# Side-chain changes in a minibinder against Cas2

A lysine sits between a glutamate and an aspartate on one helix of the target, a positive charge with acidic neighbours on either side. Nearby lie a tyrosine and strands bearing both nonpolar and charged side chains. This surface belongs to the CRISPR-associated endoribonuclease Cas2 from a Thermoprotei archaeon, and the binder is a helical protein of 94 residues.

Target sequence: MSELKVIVVFDVPVECDWLRTEIRELLKDYGGIFLQYSVYELDLPEKILDRLLEKLEQKLKKCGGRIDVVKPCSRCLKKILVVDTTRL

Starting design: VARARRELIRFIIRAMRRQGIDVSDPAEARRVARGFLAAQLSEPELRRLLRSPPGIERLKALLARRVRATVKNIGPEHFLRAMRRLGRRLARLQ

Computed backbone of the complex, before any changes:
């Protein structure tokens, strides 16, 4: 099985905040890992990612919005720097 | 919150077993479950949900459903690999 590690960034209009919740729930049902507001990490086989993206598209049609999917290589993923002051 | 987190981790381990995922090493089982819990709920979200009267029981119901859905959607092997990886990352961040 070919596995892809991706970062999903989504945005929806403020009047459709309810859709934001639906998107988060769907990502969590696929093992999505919260990184920060509207940014999730996924580690999925390619076919499963494709199915998830189709479902996300259908949800976005309800109100509009945007999803960017970043597919960094394994080497670049290891170089992600985290600055987090919430744990001081 | 620490006690509640430990109880939820134990509950997630049991929910995983119901889905056919039984990790024999207890430390590894907790690592996987901790990864899953962190993926599902941010720290503020966890605190907020624990404040409500049905608190931890509501969270258990949510997590049981989520374990079922996630294993169904991504499969047991990938579930373990992904959650174990997240658990290791969390240990690094403390």
């Amino acid at each position: 099985m070919s596995e892809l590690k991706v970062i999903v960034v989504f945005d929806v209009p403020v009047e459709c905040d309810w859709l934001r919740t639906e998107i988060r729930e769907l990502l969590k049902d696929y093992g999505g890992i919260f990184l920060q507001y509207s940014v999730y990490e996924l580690d999925l086989p390619e076919k499963i990612l494709d199915r998830l993206l189709e479902k996300l598209e259908q949800k976005l049609k309800k109100c509009g919005g945007r999803i960017d999917v970043v597919k960094p290589c394994s080497r670049c993923l290891k170089k992600i720097l985290v600055v987090d002051t919430t744990r001081l | 919150v620490a006690r509640a987190r430990r109880e939820l981790i134990r509950f997630i381990i049991r929910a995983m077993r119901r889905q056919g995922i039984d990790v024999s090493d207890p430390a590894e089982a907790r690592r996987v479950a901790r990864g899953f819990l962190a993926a599902q709920l941010s720290e503020p979200e966890l605190r907020r949900l624990l404040r409500s009267p049905p608190g931890i029981e509501r969270l258990k119901a949510l997590l049981a459903r989520r374990v079922r859905a996630t294993v169904k959607n991504i499969g047991p092997e990938h579930f373990l690999r992904a959650m174990r990886r997240l658990g290791r990352r969390l240990a690094r961040l403390q």

All structures and outcomes here come from a computational model's assessment of the interface, and none has been checked by experiment.

## 1. A69H, T70Y, N73I

Changing A69H, T70Y and N73I together greatly reduces predicted binding relative to the starting design. All three sit on binder helix 4, where Ala69 rests against target Asp29, Thr70 hydrogen-bonds to the backbone of target Lys28, and Asn73 bonds to the backbone of target Asp29 while touching Tyr30. The variant cannot be placed reliably on the target. Larger side chains may crowd this close approach, but no single change can be blamed.

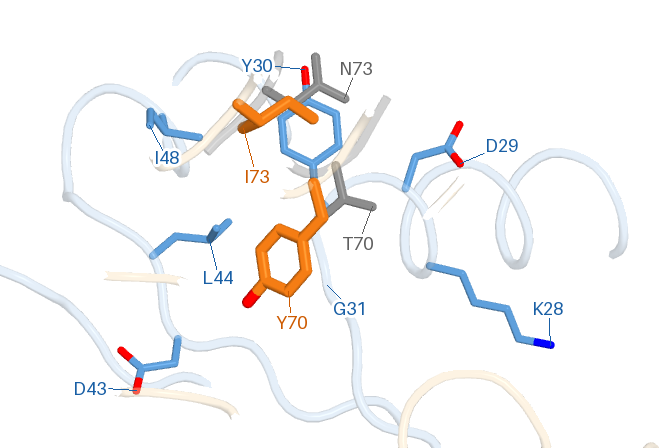
T70Y and N73I near target Lys28, Asp29 and Tyr30, with old side chains in gray, new ones in orange and target residues in blue. The close-ups each come from a single predicted structure, whose polar contacts are dashed; the text follows the consensus of the predictions, so the two can differ.

## 2. R66M, I74V, R85K

With R66M, I74V and R85K, predicted binding is sharply reduced. In the starting binder, Arg66 forms salt bridges with target Glu25 and Asp29, Ile74 lies against target Tyr30 and Leu44, and Arg85 pairs with target Asp43. Methionine cannot form a salt bridge, which is one plausible cost, though the modelled complex is too uncertain to show the new contacts.

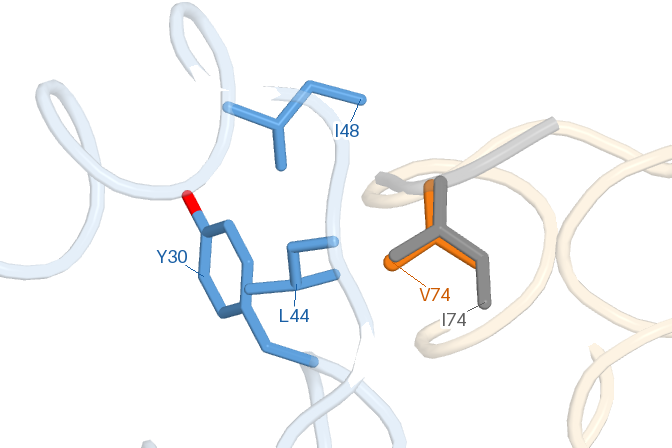
I74V beside target Tyr30, Leu44 and Ile48.

## 3. E45R

The charge reversal E45R, on binder helix 3, improves predicted binding. Glu45 only grazes target Lys28, and Arg45 has no lasting partner, so the benefit appears indirect. Nearby, binder Ser42 gains a hydrogen bond to the backbone of target Phe34, while binder Glu43 settles against that residue and forms a salt bridge with target Lys28. Binder Gln40 gives up a backbone hydrogen bond to the same lysine. E45R is carried forward.

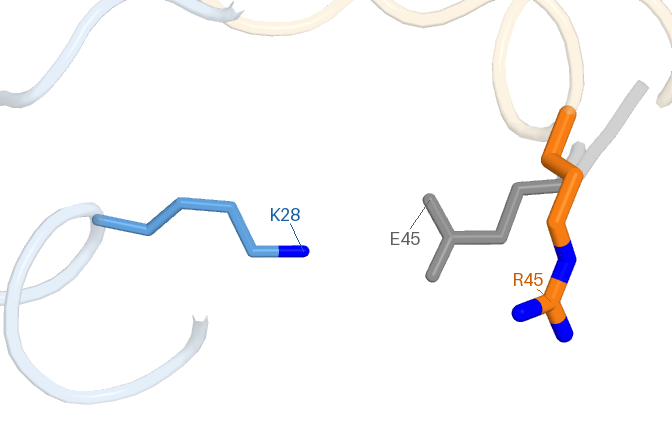
E45R shown with target Lys28.

## 4. L46E

Adding L46E to the best design so far leaves predicted binding essentially unchanged. Leu46, on binder helix 3, makes no steady contact, whereas Glu46 forms a salt bridge with target Lys28. Binder Glu43 also gains bonds to target Arg24 and Tyr40, and binder Thr70 to the backbone of target Asp29. The cost of taking polar groups out of water may offset these gains. The change is set aside.

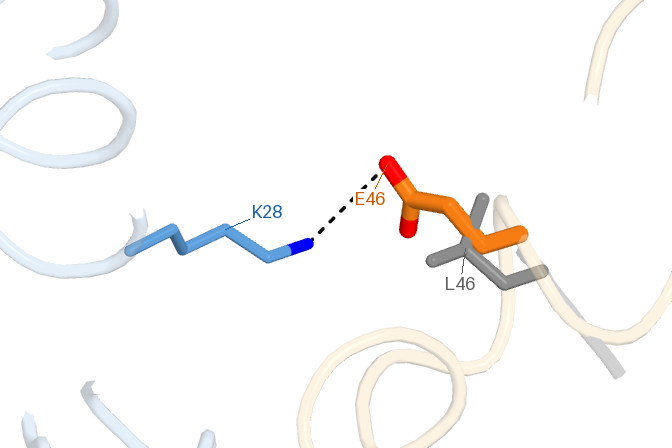
L46E shown with target Lys28.

## 5. S42Y

Predicted binding is reduced by S42Y, at the end of binder helix 2. Serine hydrogen-bonds to the backbone of target Phe34. Tyrosine loses that bond, although it still touches Phe34 and reaches target Leu35 and Arg87. A short, well-placed hydroxyl seems to be worth more here than a broad ring, and Ser42 stays.

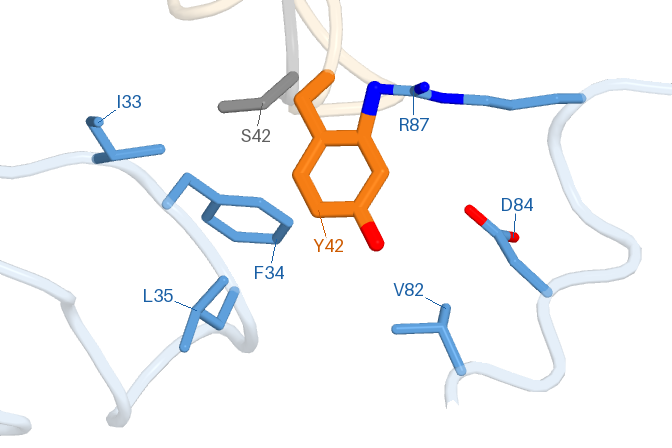
S42Y among target residues including Phe34, Leu35 and Arg87.

## 6. R66S

R66S, on binder helix 4, reduces predicted binding. Arginine bridges to target Glu25 and Asp29 and lies along target Lys28, while serine holds on to none of them. The acidic partners and the packing apparently outweigh the repulsion between arginine and lysine. Arg66 is retained.

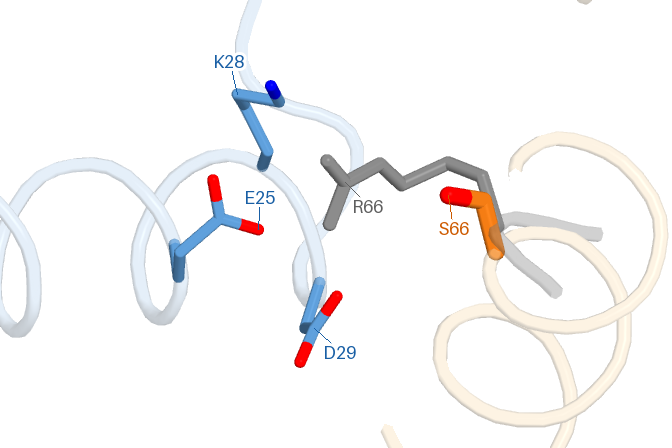
R66S opposite target Glu25, Lys28 and Asp29.

## 7. T70I, I74G

The variant carrying T70I and I74G shows reduced predicted binding. Binder Ile70 packs against target Gly31, which threonine only brushes. Gly74, however, gives up isoleucine's packing on target Tyr30 and Leu44 and scarcely reaches Ile48. Binder His78 loses packing against target Glu3 and Pro45, as does binder Ser42 against target Phe34. Glycine probably leaves a gap and loosens the helix, although this variant does not separate the two changes. The pair is dropped.

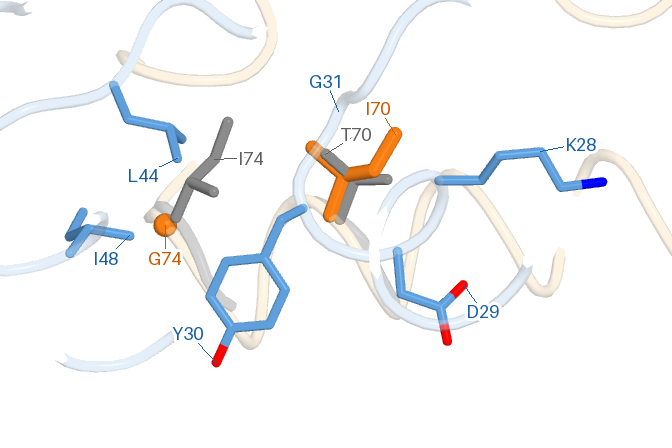
T70I and I74G near target Tyr30, Gly31, Leu44 and Ile48.

## 8. N73R, R81W

Together, N73R and R81W reduce predicted binding by a wide margin. They replace the binder asparagine that bonds to the backbone of target Asp29 and the helix 5 arginine that pairs with target Glu3. No dependable arrangement of the complex emerges, so either lost interaction, or the added bulk, could be responsible.

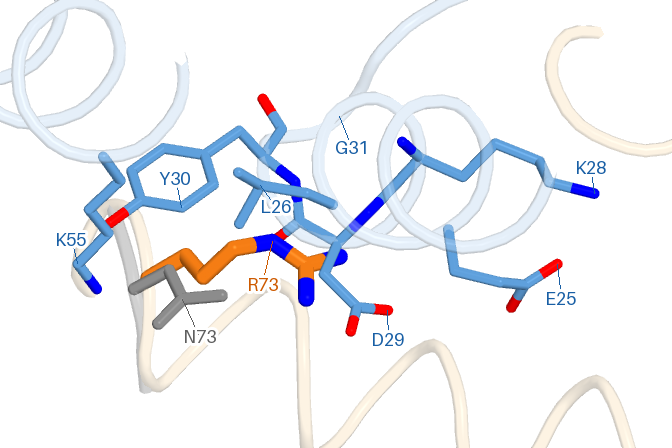
N73R near target Asp29, Tyr30 and Lys55, with the variant laid onto the earlier design's pose.

## 9. R65K, R66K, A69N

Predicted binding is greatly reduced when helix 4 takes R65K, R66K and A69N. Binder Arg65 forms salt bridges with target Glu25 and Asp29, and Lys65 loses them. Lys66 keeps its bridges to those acids, and Asn69 adds a hydrogen bond to target Asp29. Elsewhere, packing disappears between binder Ser42 and target Phe34, and between binder His78 and target Leu44. Preserving charge is not enough in this combination, perhaps because arginine's longer, forked side chain reaches the acids more readily.

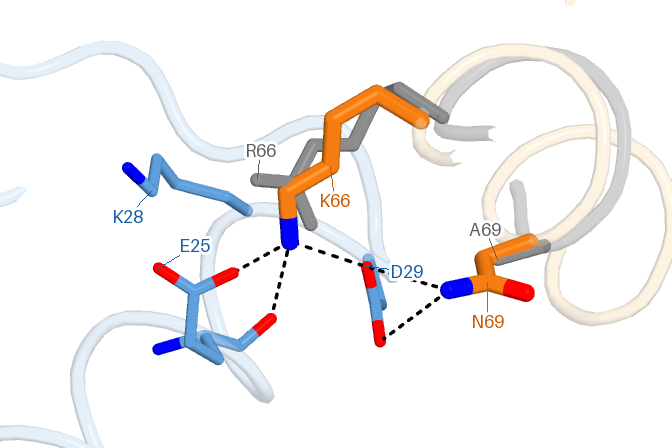
R66K and A69N opposite target Glu25, Lys28 and Asp29.

## 10. I74V

On its own, I74V leaves predicted binding about unchanged. Valine is shorter by a carbon but still meets target Tyr30, Leu44 and Ile48. This suggests that the loss in variant 2 owes more to R66M, R85K or the combination. The best design so far keeps Ile74.

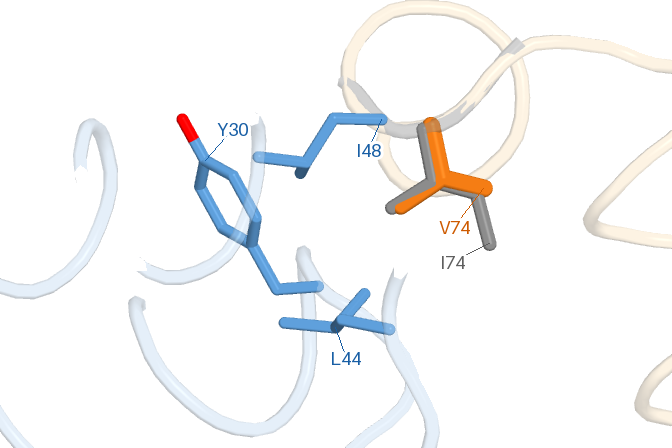
I74V with target Tyr30, Leu44 and Ile48.

## 11. G35A, I74T

Pairing G35A with I74T improves predicted binding. Binder Thr74, branched like isoleucine and valine, touches the same target residues: Tyr30, Leu44 and Ile48. Position 35, in binder helix 2, has no persistent target contact before or after. The contacts do not explain the gain. Alanine may steady the helix, but neither change is tested alone, and both are carried forward.

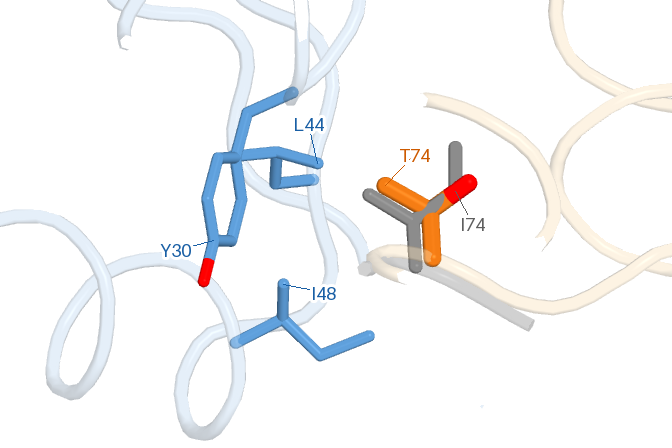
I74T beside target Tyr30, Leu44 and Ile48.

## 12. E43D, L46E, T70I

With E43D, L46E and T70I, predicted binding is improved. Binder Asp43, in the loop before helix 3, keeps the salt bridge to target Lys28 and the contact with target Phe34, and now also packs against the lysine. Binder Glu46 adds its own bridge to Lys28, despite lying near the like charge of target Glu25. Binder Ile70 trades threonine's bond to the Lys28 backbone for packing against target Asp29 and Gly31.

L46E is neutral in variant 4 and T70I belongs to a losing pair in variant 7, so the gain may come from E43D, the combination or the altered background. All three join the best design so far.

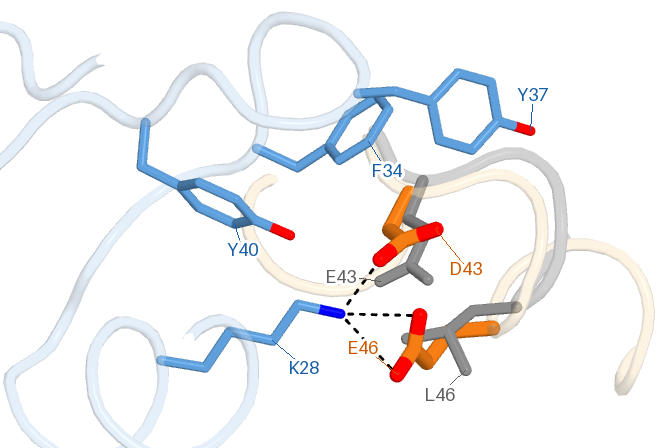
E43D and L46E near target Lys28, Phe34, Tyr37 and Tyr40.

## 13. N73L

The single change N73L greatly reduces predicted binding. Leucine is close to asparagine in size and still touches target Tyr30, but its side chain cannot hydrogen-bond to the backbone of target Asp29. Binder Arg66 loses its salt bridge to Asp29, binder Ile70 its packing there, and binder Thr74 its contact with target Tyr30. New packing of binder Ala82 on target Asp43 does not compensate. The amide of Asn73 appears to hold helix 4 in register, and it stays.

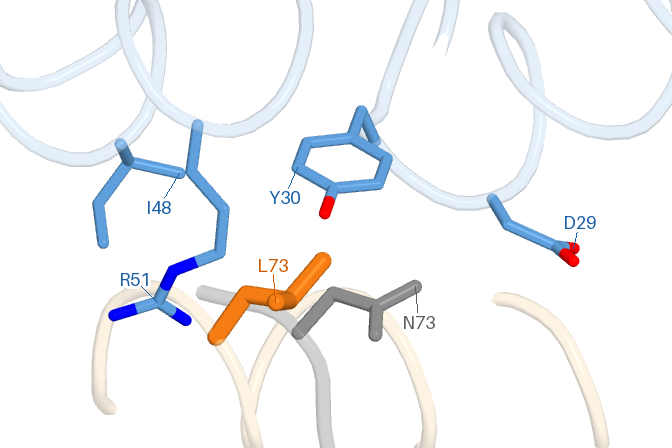
N73L near target Asp29, Tyr30, Ile48 and Arg51.

## 14. E28D

Predicted binding is effectively unchanged by E28D, on binder helix 2. Neither acid engages the target steadily. Binder His78 loses its packing on target Leu44 at no evident cost, and the change is not kept.

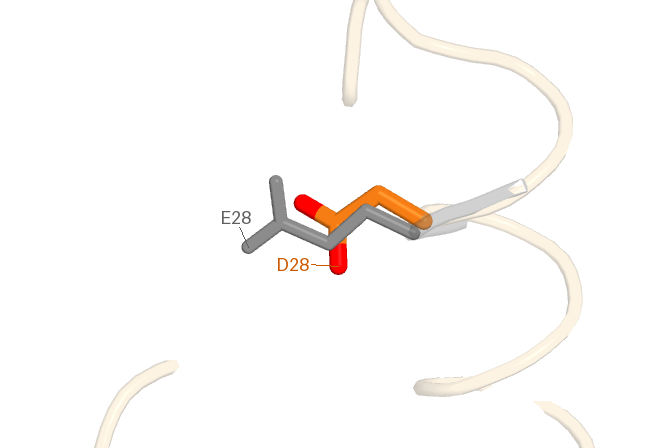
E28D on the binder, with no target residue close enough to be drawn.

## 15. R65W, N73E, L86V

Combining R65W, N73E and L86V leaves predicted binding strongly reduced. Binder Trp65 offers a hydrogen bond to target Asp29 in place of salt bridges to Glu25 and Asp29. Binder Glu73 bonds with target Tyr30, Arg51 and Lys55 but no longer with the Asp29 backbone, and the shorter Val86 hardly reaches target Ile33.

Binder Asp43 also stops packing on target Lys28. As in variant 13, binder Arg66 loses its bridge to target Asp29 and binder Thr74 leaves target Tyr30. That echo points to position 73, although the other changes may contribute.

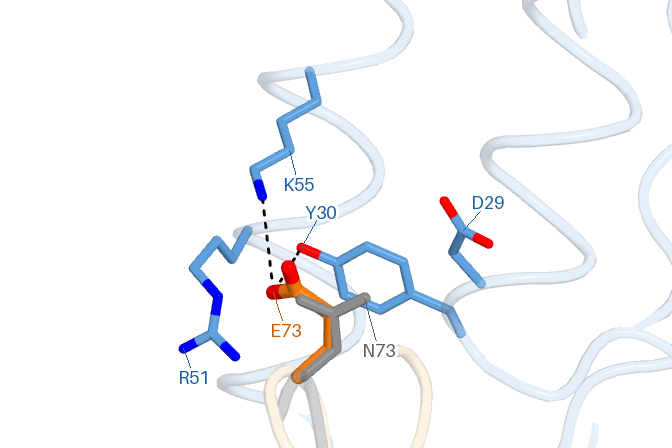
N73E among target Asp29, Tyr30, Arg51 and Lys55.

## 16. S42V, R45L, T74Y

S42V, R45L and T74Y together bring a large reduction in predicted binding. Valine lacks the hydroxyl of binder Ser42, which bonds to the backbone of target Phe34. Leucine removes a positive charge near target Arg24 and Lys28, and tyrosine may be too large for the space among target Tyr30, Leu44 and Ile48. The variant's position on the target is uncertain, so the cause remains open.

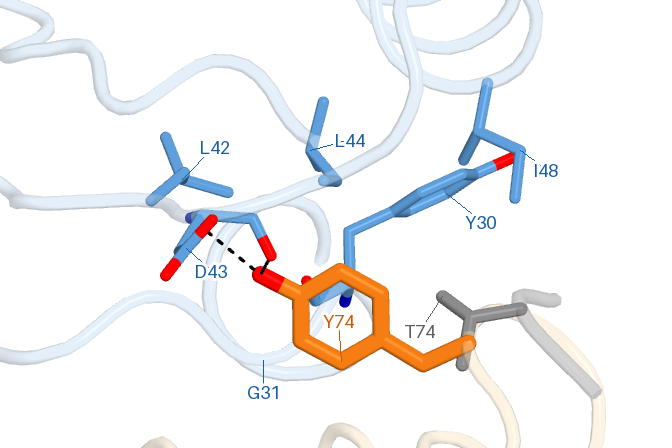
T74Y among target residues including Tyr30, Leu44 and Ile48.

## 17. R3A

After R3A, predicted binding is practically unchanged. This position on binder helix 1 has no regular contact with the target as either arginine or alanine, which fits the result. Arg3 stays.

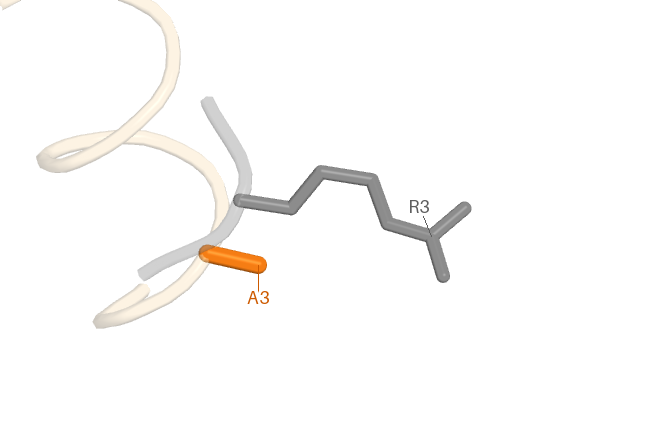
R3A on the binder, with no target residue near enough to appear.

## The resulting design and what the target wants

The best design overall is variant 12, carrying G35A, E43D, E45R, L46E, T70I and I74T. Its predicted binding is greatly improved over the start, and its interface is modelled with confidence.

Final design: VARARRELIRFIIRAMRRQGIDVSDPAEARRVARAFLAAQLSDPRERRLLRSPPGIERLKALLARRVRAIVKNTGPEHFLRAMRRLGRRLARLQ

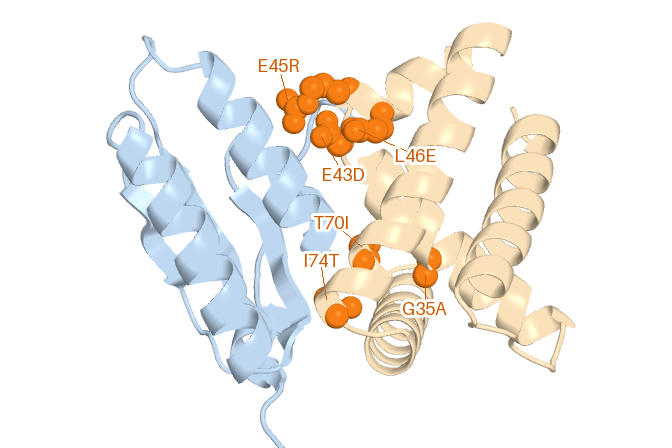
The whole final complex, with the target in pale blue, the binder in pale orange and side chains that differ from the start as orange spheres.

The predictions favor a binder whose helix 4 lies closely along target Glu25 to Gly31. The clearest preference is for asparagine at binder position 73, bonded to the backbone of target Asp29. Arginine is favored at binder position 66, and probably 65, opposite target Glu25 and Asp29. Binder position 74 suits a compact, branched side chain against target Tyr30, Leu44 and Ile48.

Near target Lys28 and Phe34, the favored binder has serine at 42 and arginine at 45, the latter apparently acting indirectly. Acids at 43 and 46 and isoleucine at 70 are supported as a group. On binder helix 5, His78, Arg81, Arg85 and Arg89 meet target Glu3, Glu41 and Asp43, while Leu86 covers target Ile33, though none of these is tested alone.

The predictions argue against trading the backbone hydrogen bonds of binder Ser42 or Asn73 for other contacts, and against shortening Arg66 to serine. Less directly, they disfavor glycine or a large ring at position 74, and treating lysine as an equal substitute for the interface arginines.